# Mutating a minibinder against a HypC/HybG/HupF family chaperone

The surface that the binder covers is largely hydrophobic, with histidines and asparagines scattered through it. It spans the N-terminal loop, several strands and their adjoining loops, and the C-terminal helix of the target, a HypC/HybG/HupF family hydrogenase formation chaperone from the Patescibacteria group. An 84-residue minibinder lays its first two helices across this surface.

Target sequence: MCLATPSKVVKIENDWAVVESLPTGKAGNNHQHRVNLALLKDVKIGDYLLIHDQLAINKVAENEAKQILKLIEDHRKH

Starting binder sequence: SHSSEKKFIKYIIKFIYIIIRKAVRNKGISKEIKKLIKRTIRDQAEMLSGASDDVKDFLRKVVELVDDDDFEEALKEVKKFLAQ

All structures and binding effects described here are computed, and none has been measured. Each trial mutates the best binder so far, called the template, and is judged against it. Mutations carry forward only when they yield a new template.

## Phenylalanine in place of Tyr11, asparagine in place of Lys22

On the binder's first helix, Tyr11 rests against target Ile68 and Leu71 and hydrogen-bonds to the backbone of target Ala4, while Lys22 touches target Leu39. The double mutant ranks about level with the template. Phe11 keeps the packing but loses the hydrogen bond, and Asn22 adds one to the backbone of target Ile57, so loss and gain may cancel.

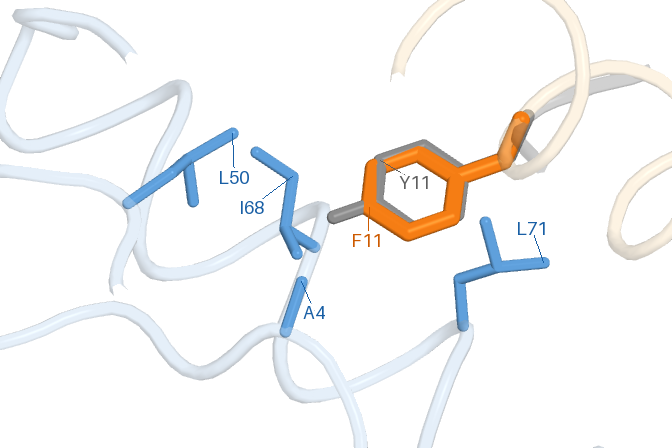
Phenylalanine (orange) in place of binder Tyr11 (gray), with target Ala4, Leu50, Ile68 and Leu71 in blue. Here and below, any dashes link polar atoms that lie close in one sampled model; the discussion ignores those that don't recur across predictions.

## Methionine in place of Ile33, aspartate in place of Gln44

On the binder's second helix, Ile33 lies against target Asn36 and Ala38, and Gln44 hydrogen-bonds to target His52 and the backbone of target Cys2. The calculation strongly disfavors this pair of mutations. The mutant cannot be placed reliably on the target, leaving no contacts from which to assign a cause.

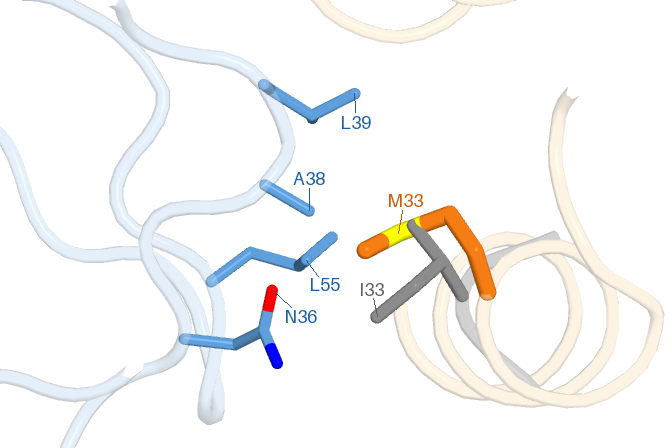
Methionine in place of binder Ile33, with target Asn36, Ala38, Leu39 and Leu55.

## Leucine in place of Arg39

Binder Arg39, on the second helix, forms a salt bridge with target Asp53. Predicted affinity is essentially unchanged by the mutation. The leucine finds no lasting partner, binder Gln44 loses its bond to target His52, and binder Lys22 gains contact with target Ile57 and Asn58. The salt bridge seems dispensable, as is common for charges that water can solvate.

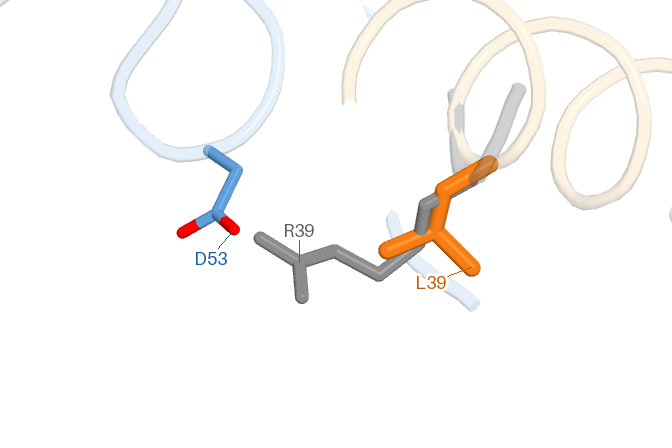
Leucine in place of binder Arg39, with target Asp53.

## Leucine in place of Phe8, methionine in place of Lys22

Binder Phe8, on the first helix, sits among target Leu3, Leu71 and His75, while Lys22 meets target Leu39. This variant is predicted to bind more weakly. Met22 preserves the lysine's contact, but Leu8 misses target Leu71, and binder Glu5 loses its hydrogen bond to target His75. Contacts gained elsewhere apparently do not make up for removing the ring, the charge or both.

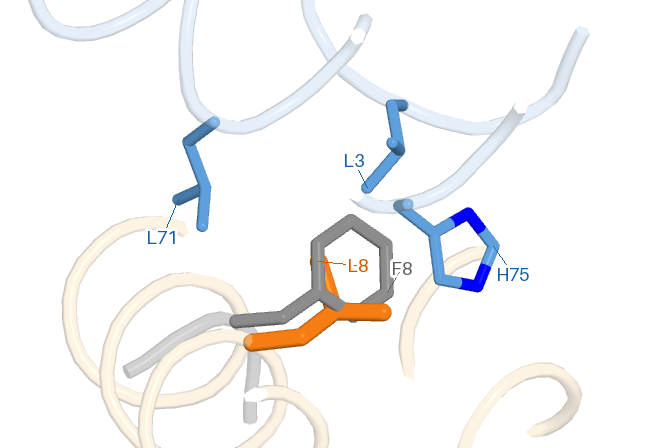
Leucine in place of binder Phe8, with target Leu3, Leu71 and His75.

## Arginine in place of Lys22, methionine in place of Gln44

In the template, Lys22 leans on target Leu39, and Gln44 hydrogen-bonds to target Cys2 and His52. The calculation has no clear preference between mutant and template. Arg22 adds hydrogen bonds to the target's Asn58 and Ile57 backbone, while Met44 trades the glutamine's bonds for packing against target Leu3. Either an uncharged replacement is tolerated at position 44 or the arginine offsets its cost.

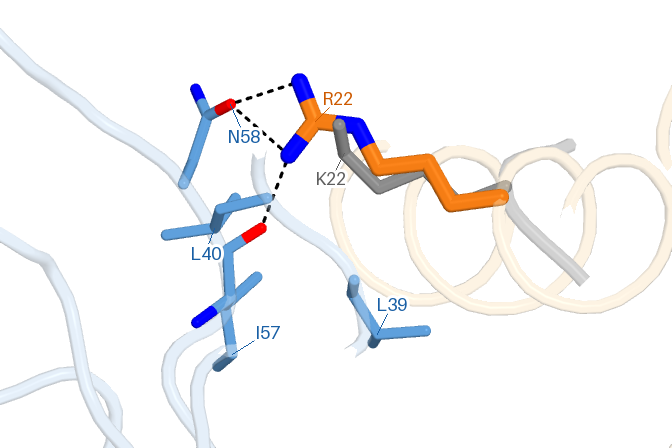
Arginine in place of binder Lys22, with target Leu39, Leu40, Ile57 and Asn58.

## Isoleucine in place of Leu36, arginine in place of Gln44

Binder Leu36, on the second helix, only grazes target Leu55, whereas Gln44 links target Cys2 and His52. The design ranks worse. Its modelled position is too uncertain for contacts to be read. A bulky cation may fit poorly at position 44, although the isoleucine could also contribute.

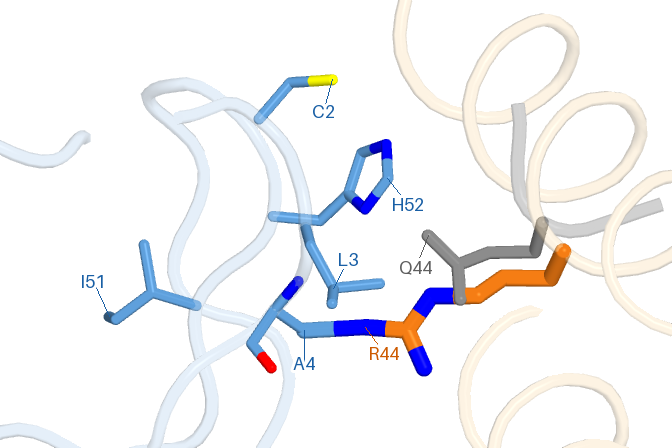
Arginine in place of binder Gln44, with target Cys2, Leu3, Ala4, Ile51 and His52.

## Tyrosine in place of Ile18

Ile18, on the binder's first helix, presses against target Asn58. This single mutation is expected to reduce affinity. Despite its size, Tyr18 merely brushes target Ile57 and Asn58, suggesting that a long, rigid ring cannot settle where the compact branched side chain does.

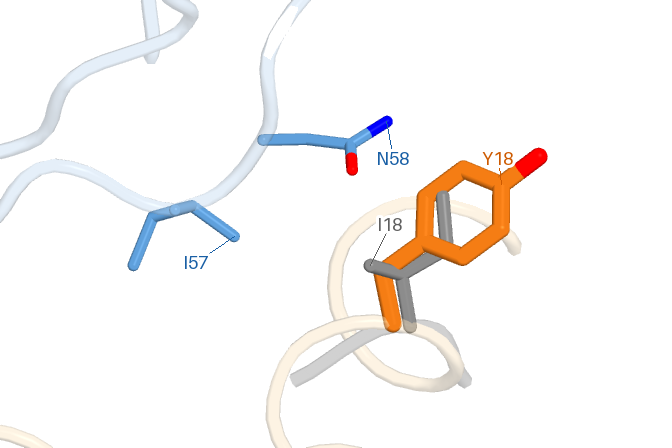
Tyrosine in place of binder Ile18, with target Ile57 and Asn58.

## Aspartate in place of Gln44

Binder Gln44, the hydrogen-bond partner of target Cys2 and His52, now changes alone. The mutation is disfavored by the calculation. Asp44 makes no persistent contact, and neighboring binder Asp43 loses its hold on target His52. Aspartate is shorter than glutamine, lacks its amide donor and here sits beside another negative charge, any of which could disrupt this polar network.

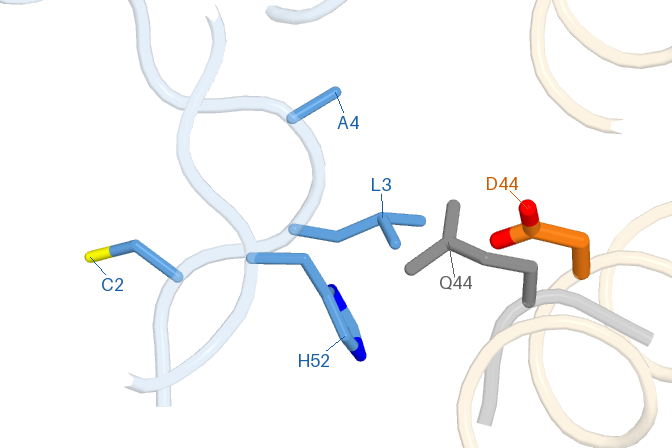
Aspartate in place of binder Gln44, with target Cys2, Leu3, Ala4 and His52.

## Phenylalanine in place of Tyr11, valine in place of Ile37

Binder Tyr11 contacts target Ala4, Ile68 and Leu71, and Ile37, on the second helix, touches target Leu39. The mutant is predicted to bind more tightly and becomes the template. Phe11 gives up the backbone hydrogen bond but adds target Leu50 to its packing, while Val37 retains the isoleucine's contact. A nonpolar ring plausibly suits this aliphatic patch. However, the same phenylalanine brings no net gain alongside Asn22, so neither mutation can be credited alone.

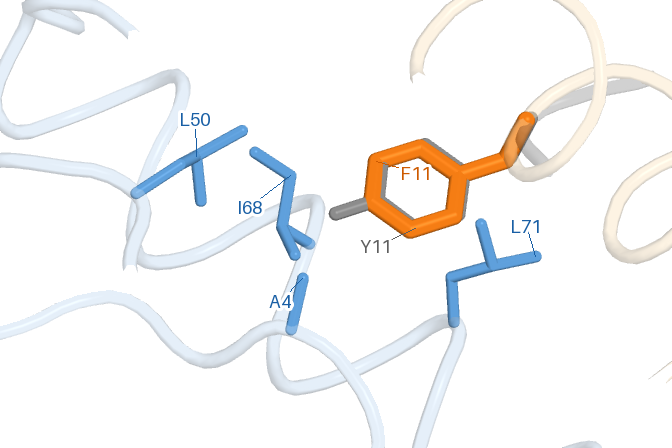
Phenylalanine in place of binder Tyr11, with target Ala4, Leu50, Ile68 and Leu71.

## Threonine in place of Asn26, methionine in place of Leu36

Asn26, in the loop between the binder's first two helices, scarcely reaches target Ala38 and Leu39, and Leu36 has similarly faint contact with target Leu55. Together the mutations rank better, and both enter the template. Thr26 now rests on target Leu39, and Met36 on target Gln54 and Leu55. Firmer packing at either or both of these loose spots probably accounts for the gain.

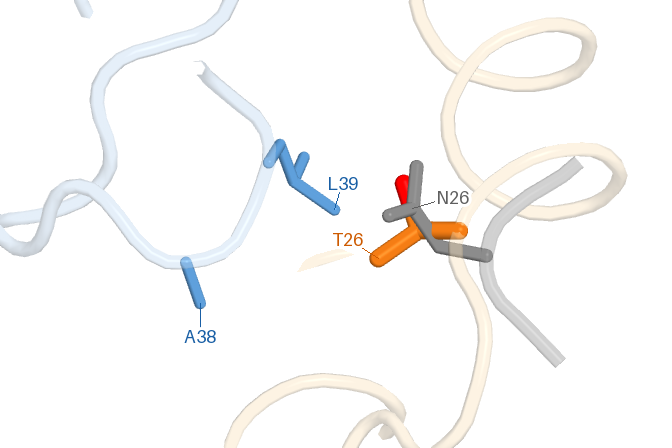
Threonine in place of binder Asn26, with target Ala38 and Leu39.

## Tryptophan in place of Phe11, histidine in place of Phe15

Binder Phe11 covers target Leu50, Ile68 and Leu71, and Phe15, one turn along, meets target Ala4, Leu50 and Ile57. Weaker binding is predicted for this pair. Trp11 loses target Leu50, while His15 keeps the same partners. The larger ring may fit poorly, or the histidine may pay a price for burying its polar nitrogens.

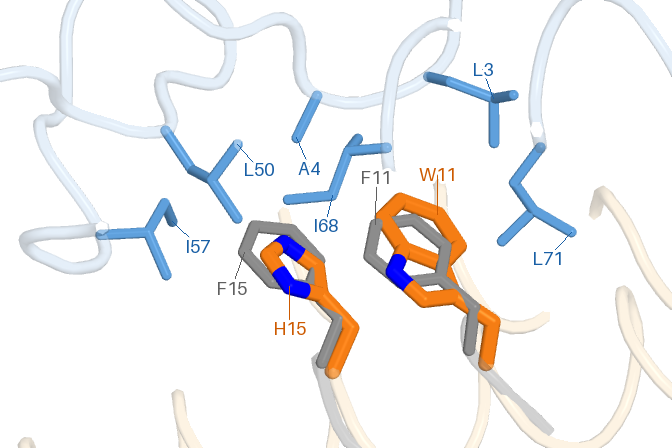
Tryptophan in place of binder Phe11 and histidine in place of Phe15, with target Leu3, Ala4, Leu50, Ile57, Ile68 and Leu71.

## Methionine in place of Phe8, leucine in place of Lys22

In this template, Phe8 touches target Leu3 and His75, and Lys22 lies along target Leu39 and Leu40. The mutant ranks far worse. Met8 keeps the ring's partners and adds target Leu71, Leu22 loses target Leu40, and the salt bridge from binder Arg39 disappears. These modest shifts do not explain so large a drop.

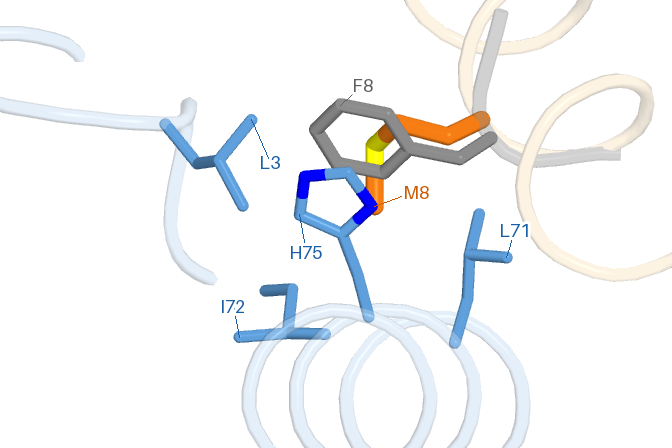
Methionine in place of binder Phe8, with target Leu3, Leu71, Ile72 and His75.

## Leucine in place of Ser4, alanine in place of Ile19

Ser4, near the start of the binder's first helix, skims target Leu71, Asp74 and His75, while Ile19, further along, contacts target Ile57. The combination is expected to enhance affinity and is carried forward. Leu4 lies against target Asp74, His75 and His78, and binder Glu5 regains its bond to target His75. Ala19 still meets target Ile57, now joined by binder Ile18. Fuller coverage of the target's C-terminal end may help, as may reduced bulk at position 19.

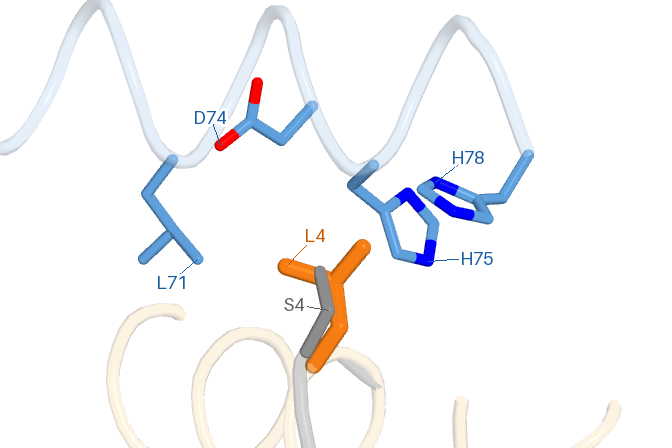
Leucine in place of binder Ser4, with target Leu71, Asp74, His75 and His78.

## Threonine in place of Phe15

Binder Phe15 now spreads over target Ala4, Leu50, His52 and Ile57. The calculation favors the threonine, which joins the template. Thr15 touches only target Leu50, but binder Ile12, Val37 and Thr40 gain contact with target Leu3, Leu39 and Ile57, respectively, while binder Ala19, Thr26 and Ile33 lose some packing. Removing the ring may let the helices seat differently, which would show that a residue with many contacts can still hinder the overall fit.

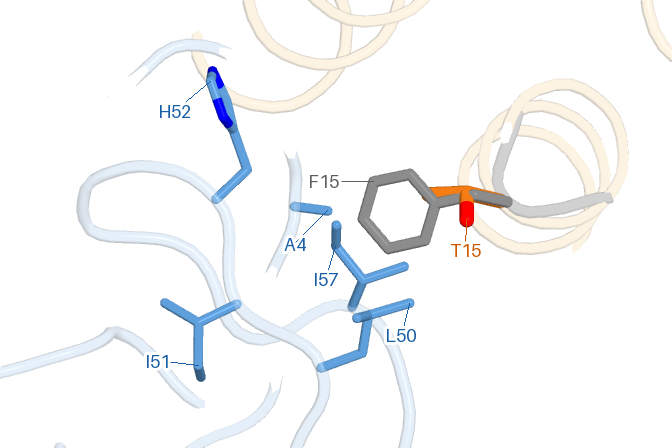
Threonine in place of binder Phe15, with target Ala4, Leu50, Ile51, His52 and Ile57.

## Glutamine in place of Leu4, methionine in place of Lys7

Binder Leu4 rests on target Asp74, His75 and His78, and nearby Lys7 hardly reaches target Leu71. The ranking stays about the same, so the template stands. Gln4 exchanges the leucine's packing for a hydrogen bond to target Asp74, and Met7 settles on target Leu71. This edge of the interface appears to accept either arrangement.

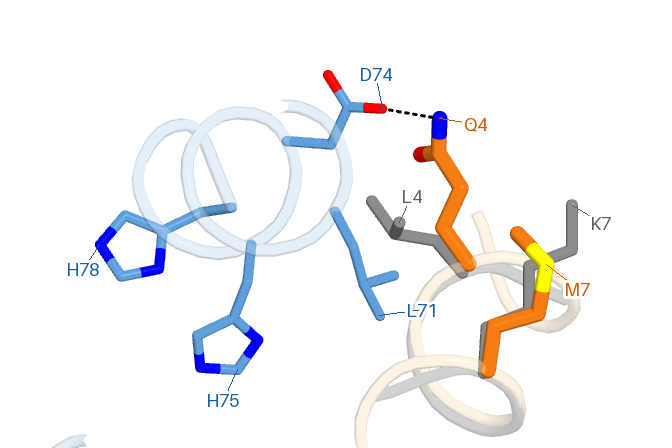
Glutamine in place of binder Leu4 and methionine in place of Lys7, with target Leu71, Asp74, His75 and His78.

## Asparagine in place of Lys22, valine in place of Ile33

Binder Lys22 now runs across target Leu39, Leu40, Ile57 and Asn58, and Ile33 contacts target Asn36 and Ala38. The mutant is predicted to bind about as tightly and is not retained. Asn22 keeps target Leu39 and hydrogen-bonds to the backbone of target Ile57. Val33 touches only target Ala38, but binder Met36 picks up target Asn36. The new contacts probably compensate for the shorter side chains.

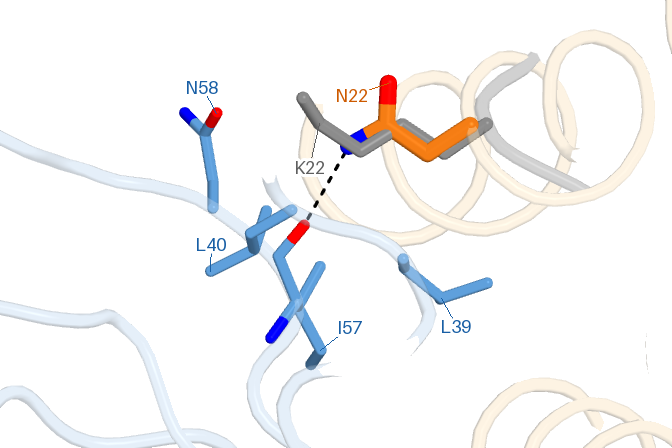
Asparagine in place of binder Lys22, with target Leu39, Leu40, Ile57 and Asn58.

## The resulting design and what the target wants

The best design overall is the template formed with threonine in place of Phe15, which also carries Leu4, Phe11, Ala19, Thr26, Met36 and Val37. It ranks far better than the starting binder, and its interface is predicted with confidence.

Final binder sequence: SHSLEKKFIKFIIKTIYIAIRKAVRTKGISKEIKKMVKRTIRDQAEMLSGASDDVKDFLRKVVELVDDDDFEEALKEVKKFLAQ

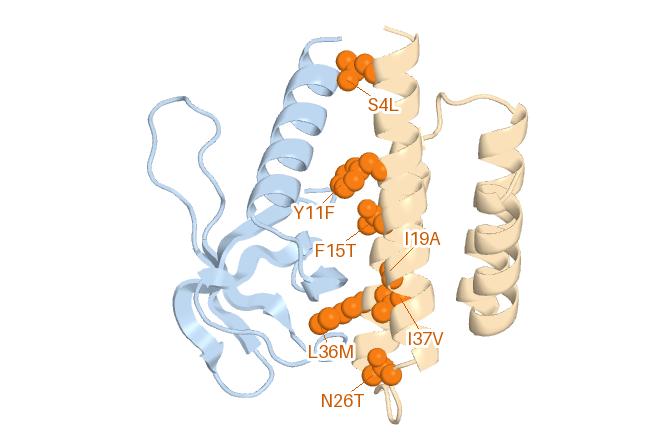
The final complex, with the target pale blue, the binder pale orange and side chains that differ from the start as orange spheres.

On the binder's first helix, the predictions favor a mostly nonpolar face with side chains of appropriate size. Phe8 and Phe11 cover target Leu3, Leu50 and the target's C-terminal helix, supported by Leu4, Glu5 and Ile12. Over the target's strands, compact residues are preferred: threonine over phenylalanine at binder position 15, and isoleucine over tyrosine at 18. Position 22 accepts lysine, arginine or asparagine in the combinations tried.

On the second helix, the favored design sets hydrophobic Ile33, Met36 and Val37 against target Ala38, Leu55 and Leu39, and Met47 against target Cys2 and Leu3. Binder Thr40, Asp43 and Gln44 gather around target His52, with the glutamine's neutral amide also bonding to the target's N-terminal backbone. The predictions argue against a charge at binder position 44, most clearly aspartate, against pairing Trp11 with His15, and against replacing both the Phe8 ring and the Lys22 charge with aliphatic side chains.